Engineer: The target is a toxin from Alphaproteobacteria: MDAFFGDFEWDSRKSEANLEKHGISFMDVLELFEAPYVTISSDRPTEVRWLAVGEVAGRVVAVVYTERSGRKRLISARMARSYEREAYYAHIGEAR

The starting binder is a nanobody, numbered sequentially: EVQLVESGGGLVQPGGSLRLSCAASGRTDSLQVLGWFRQAPGKGRELVASIAASNDKKYYPDSVEGRFTISRDNAKRMVYLQMNSLRAEDTAVYYCAAHEKISYDRSRFYWGQGTQVTVSS

Structure prediction before any mutation:
Amino acid sequence: MDAFFGDFEWDSRKSEANLEKHGISFMDVLELFEAPYVTISSDRPTEVRWLAVGEVAGRVVAVVYTERSGRKRLISARMARSYEREAYYAHIGEAR
Amino acid sequence: EVQLVESGGGLVQPGGSLRLSCAASGRTDSLQVLGWFRQAPGKGRELVASIAASNDKKYYPDSVEGRFTISRDNAKRMVYLQMNSLRAEDTAVYYCAAHEKISYDRSRFYWGQGTQVTVSS
């Protein structure tokens, strides 16, 4: 079942699964979009996807989302890999 | 900038009803959505209702569909959650929340302090 809040949407069951697998619900993910973050294209053959890398509760998290009807649809979230964290830290240094 | 203050929580028996209120103050004109989240002890916070500022489109998860109703009064800057047919699993702290879009890649979320709802015999 889809959840909608402002410019964000997600599948509630996938959010629960993501929380169980990675310790991060898509509700937790909303915090990432309140501060500077870096966006990387993460396209698939059948759809345009983005990878947003930013902070959630003091941890650097990577979030996959796509755009649907003007909203960011959250697809998955996990702890960022080392090269993703490095890109993020470089980005926030430029944003200062 | 935006402050949200909840009220109306309390103790109620199963099958009972409560109406929660959320007063919004400050620069509320830019809010995209207002809604209600809840958090039971030891669980994550979950969305239970939202209402879009532009067209009053409403959302409810299956767990509360048909029992909870969100509404708002823009003149009074109030958002309400009518909760009917309450069950023990509805016991939680209920938070009013709002989303402001700063730019395409920047958001702001506002949260109230929460109001306790306890459903118990």
């Amino acid at each position: 079942m889809d959840a909608f809040f402002g410019d964000f949407e997600w599948d509630s069951r996938k959010s629960e699964a993501n929380l169980e697998k990675h310790g991060i619900s898509f509700m937790d993910v909303l915090e990432l979009f309140e501060a500077p973050y870096v966006t990387i294209s993460s396209d698939r053959p059948t759809e345009v996807r983005w990878l947003a890398v930013g902070e959630v509760a003091g941890r650097v998290v990577a979030v996959v989302y796509t755009e649907r009807s003007g909203r960011k649809r959250l697809i998955s979230a996990r702890m960022a890999r080392s090269y993703e964290r490095e890109a993020y830290y470089a980005h926030i240094g430029e944003a200062r | 900038e935006v402050q949200l203050v909840e009220s109306g929580g309390g103790l109620v028996q199963p099958g009972g009803s409560l109406r929660l209120s959320c007063a919004a103050s400050g620069r509320t004109d830019s809010l995209q959505v207002l809604g209600w989240f809840r958090q039971a002890p030891g669980k994550g916070r979950e969305l239970v209702a939202s209402i879009a500022a532009s067209n009053d489109k409403k959302y409810y998860p299956d767990s509360v569909e048909g029992r909870f109703t969100i509404s708002r009064d823009n003149a009074k800057r109030m958002v309400y959650l009518q909760m009917n047919s309450l069950r023990a699993e509805d016991t939680a702290v209920y938070y009013c929340a709002a989303h402001e879009k700063i730019s395409y890649d920047r958001s702001r979320f506002y949260w109230g302090q929460g109001t306790q709802v306890t459903v118990s015999s």

Analyst: Every structure and outcome here is a computed view of the interface, with nothing measured in a lab.

Engineer: Could phenylalanine in place of Tyr59, proline in place of Arg106 and isoleucine in place of Arg108 give the binder a tighter hold?

Analyst: No, a far looser predicted hold, with no reliable pose. In the baseline, CDR2's Tyr59 rests on target Asp2 and Ala3, and CDR3's Arg106 on target Glu34 and Ala35, while Arg108 grazes that glutamate. Proline might distort the loop, but no replacement can be singled out.

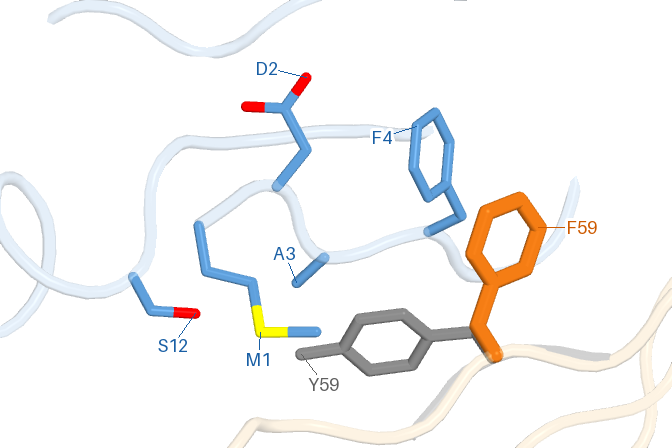
Phenylalanine (orange) in place of Tyr59 (gray), overlaid on the earlier pose near target Asp2, Ala3 and Phe4 (blue). In every panel, a dashed line is a polar contact in that particular model; the text counts only contacts that most of the models share.

Engineer: Would alanine in place of Lys57, arginine in place of Lys101 and proline in place of Tyr104 be a step backward for the binder?

Analyst: No, a predicted step forward, and this design becomes the baseline. CDR2's position 57 has no steady contact either way. In CDR3, Arg101 keeps lysine's salt bridge to target Asp7. Pro104 gives up tyrosine's hydrogen bond to target Glu67 and only brushes target Lys72. These contacts don't explain the gain, though proline may stiffen the loop usefully.

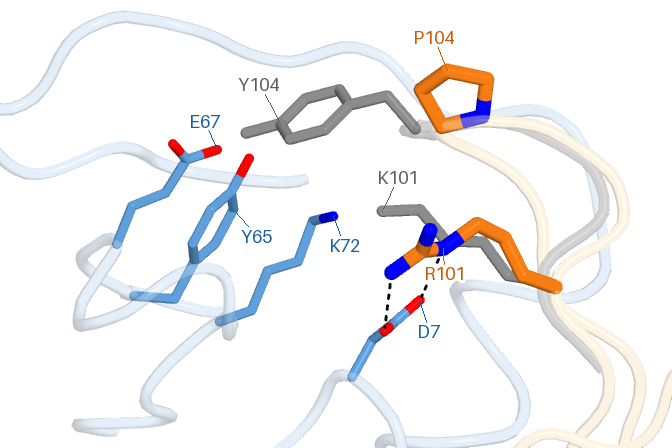
Proline in place of Tyr104 and arginine in place of Lys101, with target Asp7, Glu67 and Lys72.

Engineer: Tell me plainly whether glycine in place of Val33, arginine in place of Ser50 and lysine in place of Arg106 help or harm the binder.

Analyst: They harm predicted binding badly, leaving the pose uncertain. In the baseline, CDR1's Val33 touches target Phe5 and Gly6, CDR2's Ser50 hydrogen-bonds to the backbone of target Phe4, and Arg106 lies along target Glu34 to Pro36. Arginine may not fit serine's space, but the effects aren't separable.

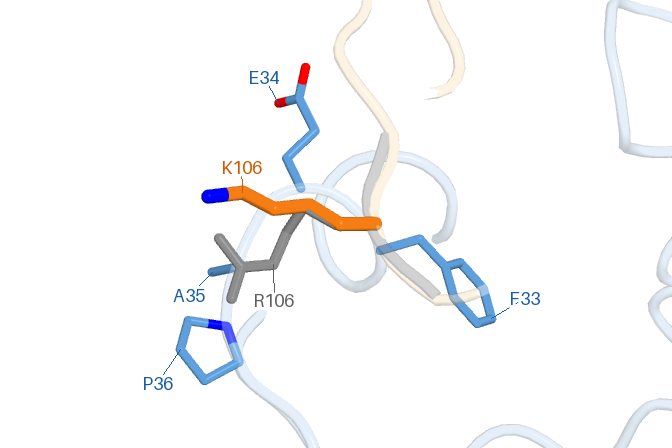
Lysine in place of Arg106, beside target Glu34, Ala35 and Pro36.

Engineer: Would tryptophan in place of the binder's Phe109 help or hurt?

Analyst: Hurt, severely, in the prediction, and no dependable pose emerges. This CDR3 phenylalanine nestles against target Phe5, Phe8, Leu30 and Glu34, where strands meet a helix. Tryptophan's larger ring is probably too bulky for that mostly hydrophobic spot.

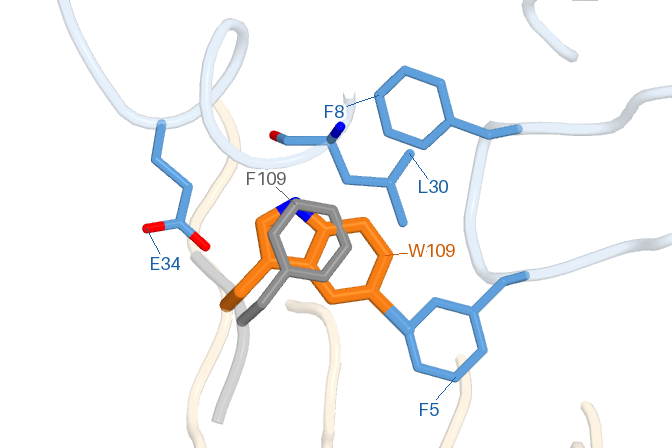
Tryptophan in place of Phe109, among target Phe5, Phe8, Leu30 and Glu34.

Engineer: Glutamate in place of Val33, asparagine in place of Gly35 and histidine in place of Phe109: good or bad idea for the binder?

Analyst: Bad idea; predicted binding drops sharply and the pose is unresolved. All these positions border target Phe5, CDR1's Gly35 only lightly. Surrounding a hydrophobic ring with polar groups is plausibly costly, though no one replacement is isolated.

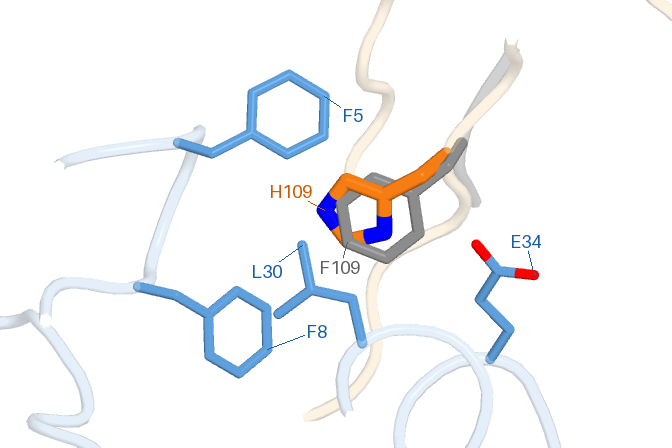
Histidine in place of Phe109, among target Phe5, Phe8, Leu30 and Glu34.

Engineer: Do arginine in place of Ala52 and threonine in place of Ser107 leave the binder better or worse than the baseline?

Analyst: Worse, as modelled. In CDR2, Ala52 has no steady contact, whereas arginine reaches target Phe4 but nears the like charge of target Arg71. In CDR3, Thr107 still touches target Phe8 but loses serine's backbone hydrogen bond with target Phe33. Either could contribute.

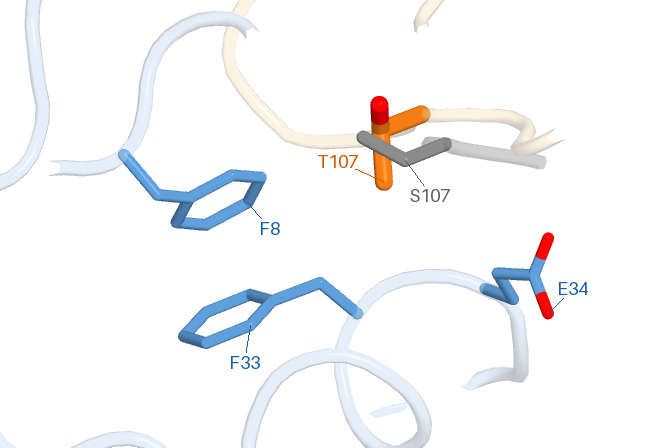
Threonine in place of Ser107, with target Phe8, Phe33 and Glu34.

Engineer: Could tyrosine in place of Leu34 and serine in place of His99 tighten the binder's hold?

Analyst: Yes, a tighter hold is predicted, so both enter the baseline. CDR1's position 34 only skims target Phe5, before and after. CDR3's His99 presses on target Phe5 through Phe8, while serine hardly reaches them, and the binder's Gln32 gains a hydrogen bond to target Asp7. The smaller residue may relieve crowding, though tyrosine could also matter.

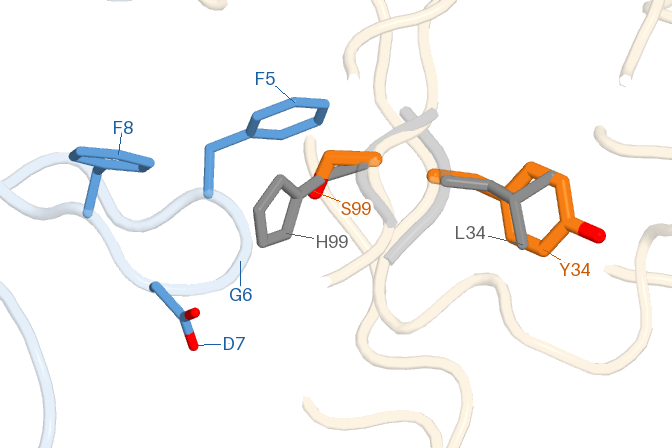
Serine in place of His99 and tyrosine in place of Leu34, near target Phe5 through Phe8.

Engineer: Would glycine in place of Val33, alone, be a step backward for the binder?

Analyst: No, a predicted step forward, giving a new baseline. Glycine loses most of valine's contact with target Phe5 and Gly6, and the binder's Gln32 and Arg106 lose hydrogen bonds. However, its Ser50 and Ala52 now pack against target Phe4, and Ser99 against target Phe5. Removing the side chain seems to let that strand settle closer. The earlier loss involving this glycine may therefore reflect its companions or the different baseline.

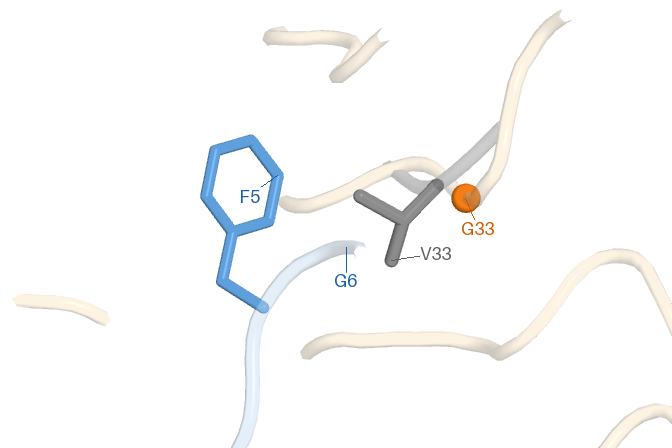
Glycine in place of Val33, beside target Phe5 and Gly6.

Engineer: On this baseline, do arginine in place of Ala52 and threonine in place of Ser107 help or harm the binder?

Analyst: Neither, really, by prediction, so the baseline stays. Arg52 touches target Phe4, as alanine does, and now forms a salt bridge with target Glu9, perhaps offsetting repulsion from target Arg71. Thr107 keeps the backbone bond with target Phe33 this time. The same replacements can fare differently in new surroundings.

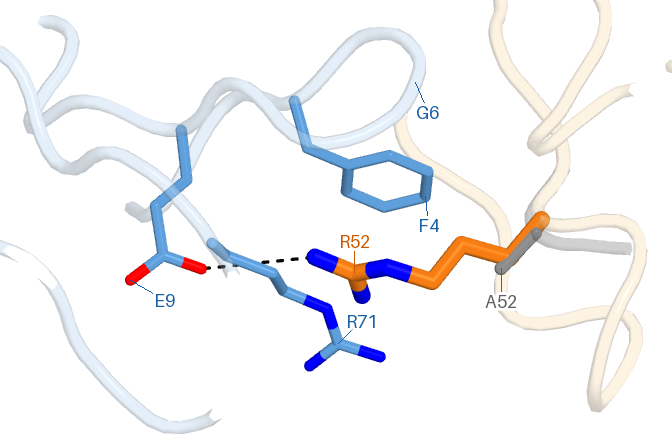
Arginine in place of Ala52, with target Phe4, Glu9 and Arg71.

Engineer: Would arginine in place of Ala52 with threonine in place of Lys58 help or hurt the binder?

Analyst: Neither; predicted binding is similar and the baseline stands. Arg52 again sits between attractive Glu9 and repulsive Arg71 on the target. CDR2's position 58 only grazes target Phe4 with either side chain, so it probably matters little.

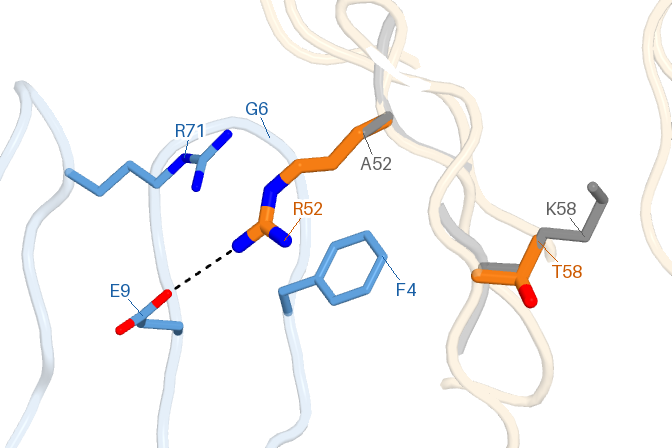
Arginine in place of Ala52 and threonine in place of Lys58, near target Phe4, Glu9 and Arg71.

Engineer: Arginine in place of Ser50, arginine in place of Tyr59 and tyrosine in place of Phe109: good or bad idea for the binder?

Analyst: Bad idea; predicted affinity falls steeply, without a trustworthy pose. The design disturbs Ser50's bond to target Phe4, Tyr59's packing along target Met1 to Phe4, and Phe109's hydrophobic seat. Long charged side chains or an added hydroxyl could each be responsible.

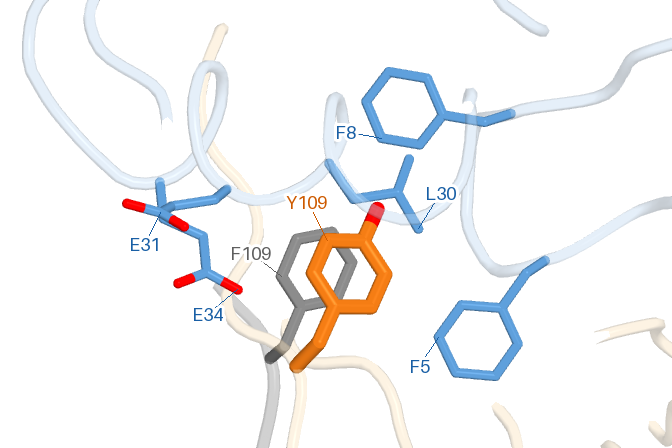
Tyrosine in place of Phe109, among target Phe5, Phe8, Leu30 and Glu34.

Engineer: Do leucine in place of Ser30 and asparagine in place of Gln32 leave the binder better or worse?

Analyst: Neither; modelled binding looks about equal, and neither is kept. In CDR1, position 30 stays clear of the target. Asn32 retains glutamine's contact with target Gly6 and adds a hydrogen bond to target Asp7, which may merely replace a bond to water.

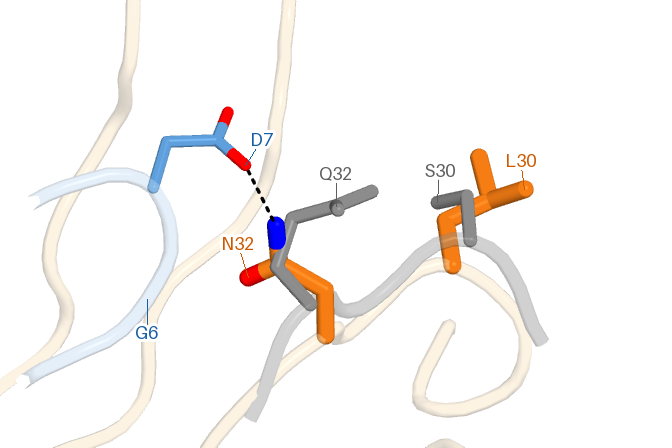
Asparagine in place of Gln32 and leucine in place of Ser30, with target Gly6 and Asp7.

Engineer: Could phenylalanine in place of Tyr34, alanine in place of Gly35 and isoleucine in place of Ala98 tighten the binder's hold?

Analyst: No, the predicted hold stays similar, so the baseline remains. Ala35's methyl group now packs against target Phe5, while position 34 and CDR3's position 98 still only brush it. The binder's Arg101 loses packing on target Asp7. These nonpolar replacements seem tolerated without adding much.

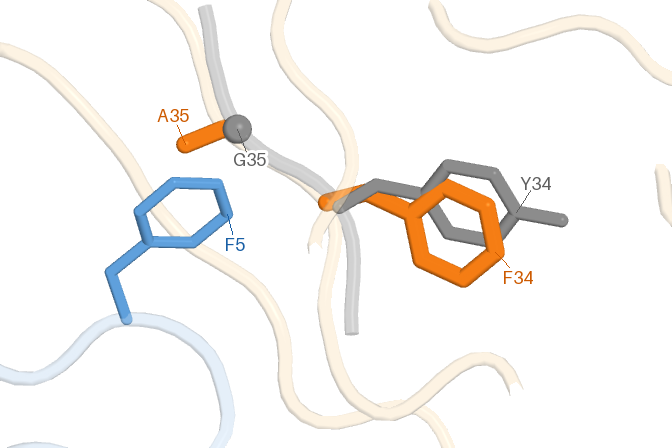
Alanine in place of Gly35 and phenylalanine in place of Tyr34, beside target Phe5.

Engineer: Would arginine in place of Ala52 and leucine in place of Arg106 be a step backward for the binder?

Analyst: No, the prediction is more like standing still, and the baseline is unchanged. Arg52 meets the same mixed charges. Leu106 rests on target Glu34 and Ala35, where arginine covers Ala35 and Pro36, suggesting that this position needs no positive charge.

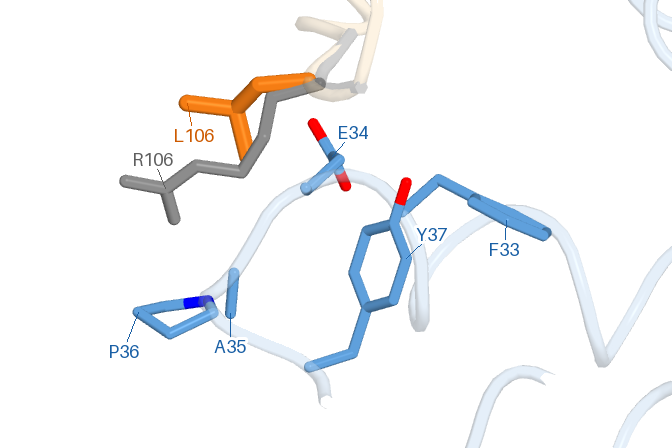
Leucine in place of Arg106, along target Phe33 to Tyr37.

Engineer: Tell me plainly whether arginine in place of Ser99, tyrosine in place of Arg101 and asparagine in place of Arg108 help or harm the binder.

Analyst: They harm predicted binding. Arg99 spreads over target Phe5 through Phe8 and takes over the salt bridge to target Asp7, which Tyr101 cannot make, but approaches positive target Lys72. Asn108 loses touch with target Glu34, and the binder's Asp105 loses its backbone bond to target Tyr37. Renewed bulk at 99 may shift the loop, though that replacement isn't isolated.

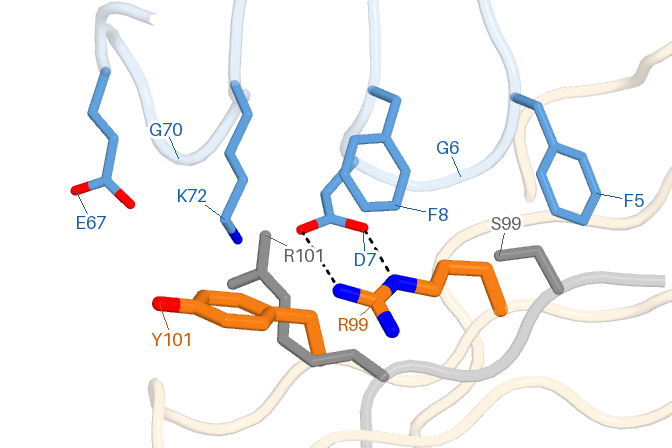
Arginine in place of Ser99 and tyrosine in place of Arg101, near target Phe5, Asp7 and Lys72.

Engineer: Would lysine in place of the binder's Phe109 help or hurt?

Analyst: Hurt, as predicted. Lysine keeps contact with target Phe5 and the backbone bond to target Glu34, even adding a salt bridge there, but loses target Phe8 and Leu30. The charge pair apparently cannot repay the lost hydrophobic packing.

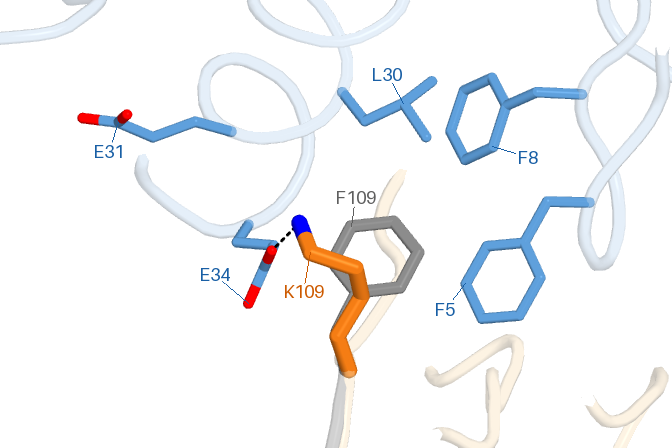
Lysine in place of Phe109, among target Phe5, Phe8, Leu30 and Glu34.

Engineer: Which design comes out best?

Analyst: The one carrying Gly33, Tyr34, Ala57, Ser99, Arg101 and Pro104. It is predicted to bind far better than the starting binder, with a confidently modelled interface: EVQLVESGGGLVQPGGSLRLSCAASGRTDSLQGYGWFRQAPGKGRELVASIAASNDAKYYPDSVEGRFTISRDNAKRMVYLQMNSLRAEDTAVYYCAASERISPDRSRFYWGQGTQVTVSS

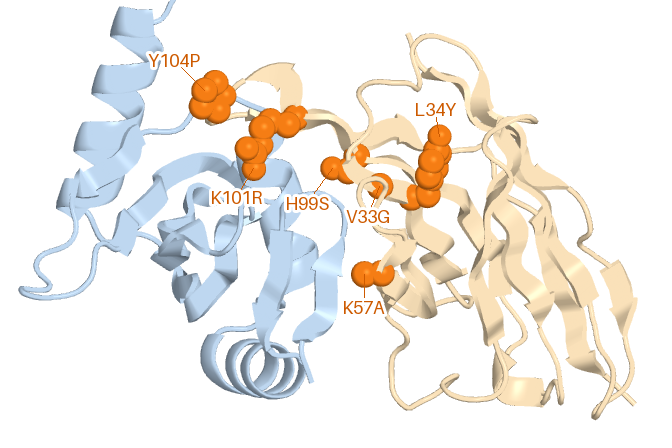
The final complex, with the target pale blue, the binder pale orange and the changed side chains as orange spheres.

Engineer: What does this target want from a binder?

Analyst: The predictions favor hydrophobic cover for target Phe5, Phe8 and Leu30, with phenylalanine at binder position 109 and framework Phe37 against target Phe5 and Met27. They favor room for the target's first strand: glycine at binder position 33 and, less certainly, serine at 99.

The best design also keeps Ser50 and Tyr59 along that strand, a positive residue at 101 facing target Asp7, and backbone bonds from binder positions 104, 105, 107 and 109 to target Lys72, Tyr37, Phe33 and Glu34.

The predictions argue against a larger ring or a positive charge at binder position 109 and, tentatively, against arginine at 50 or 99. Extra polar contacts at 32 and 52 bring no predicted gain.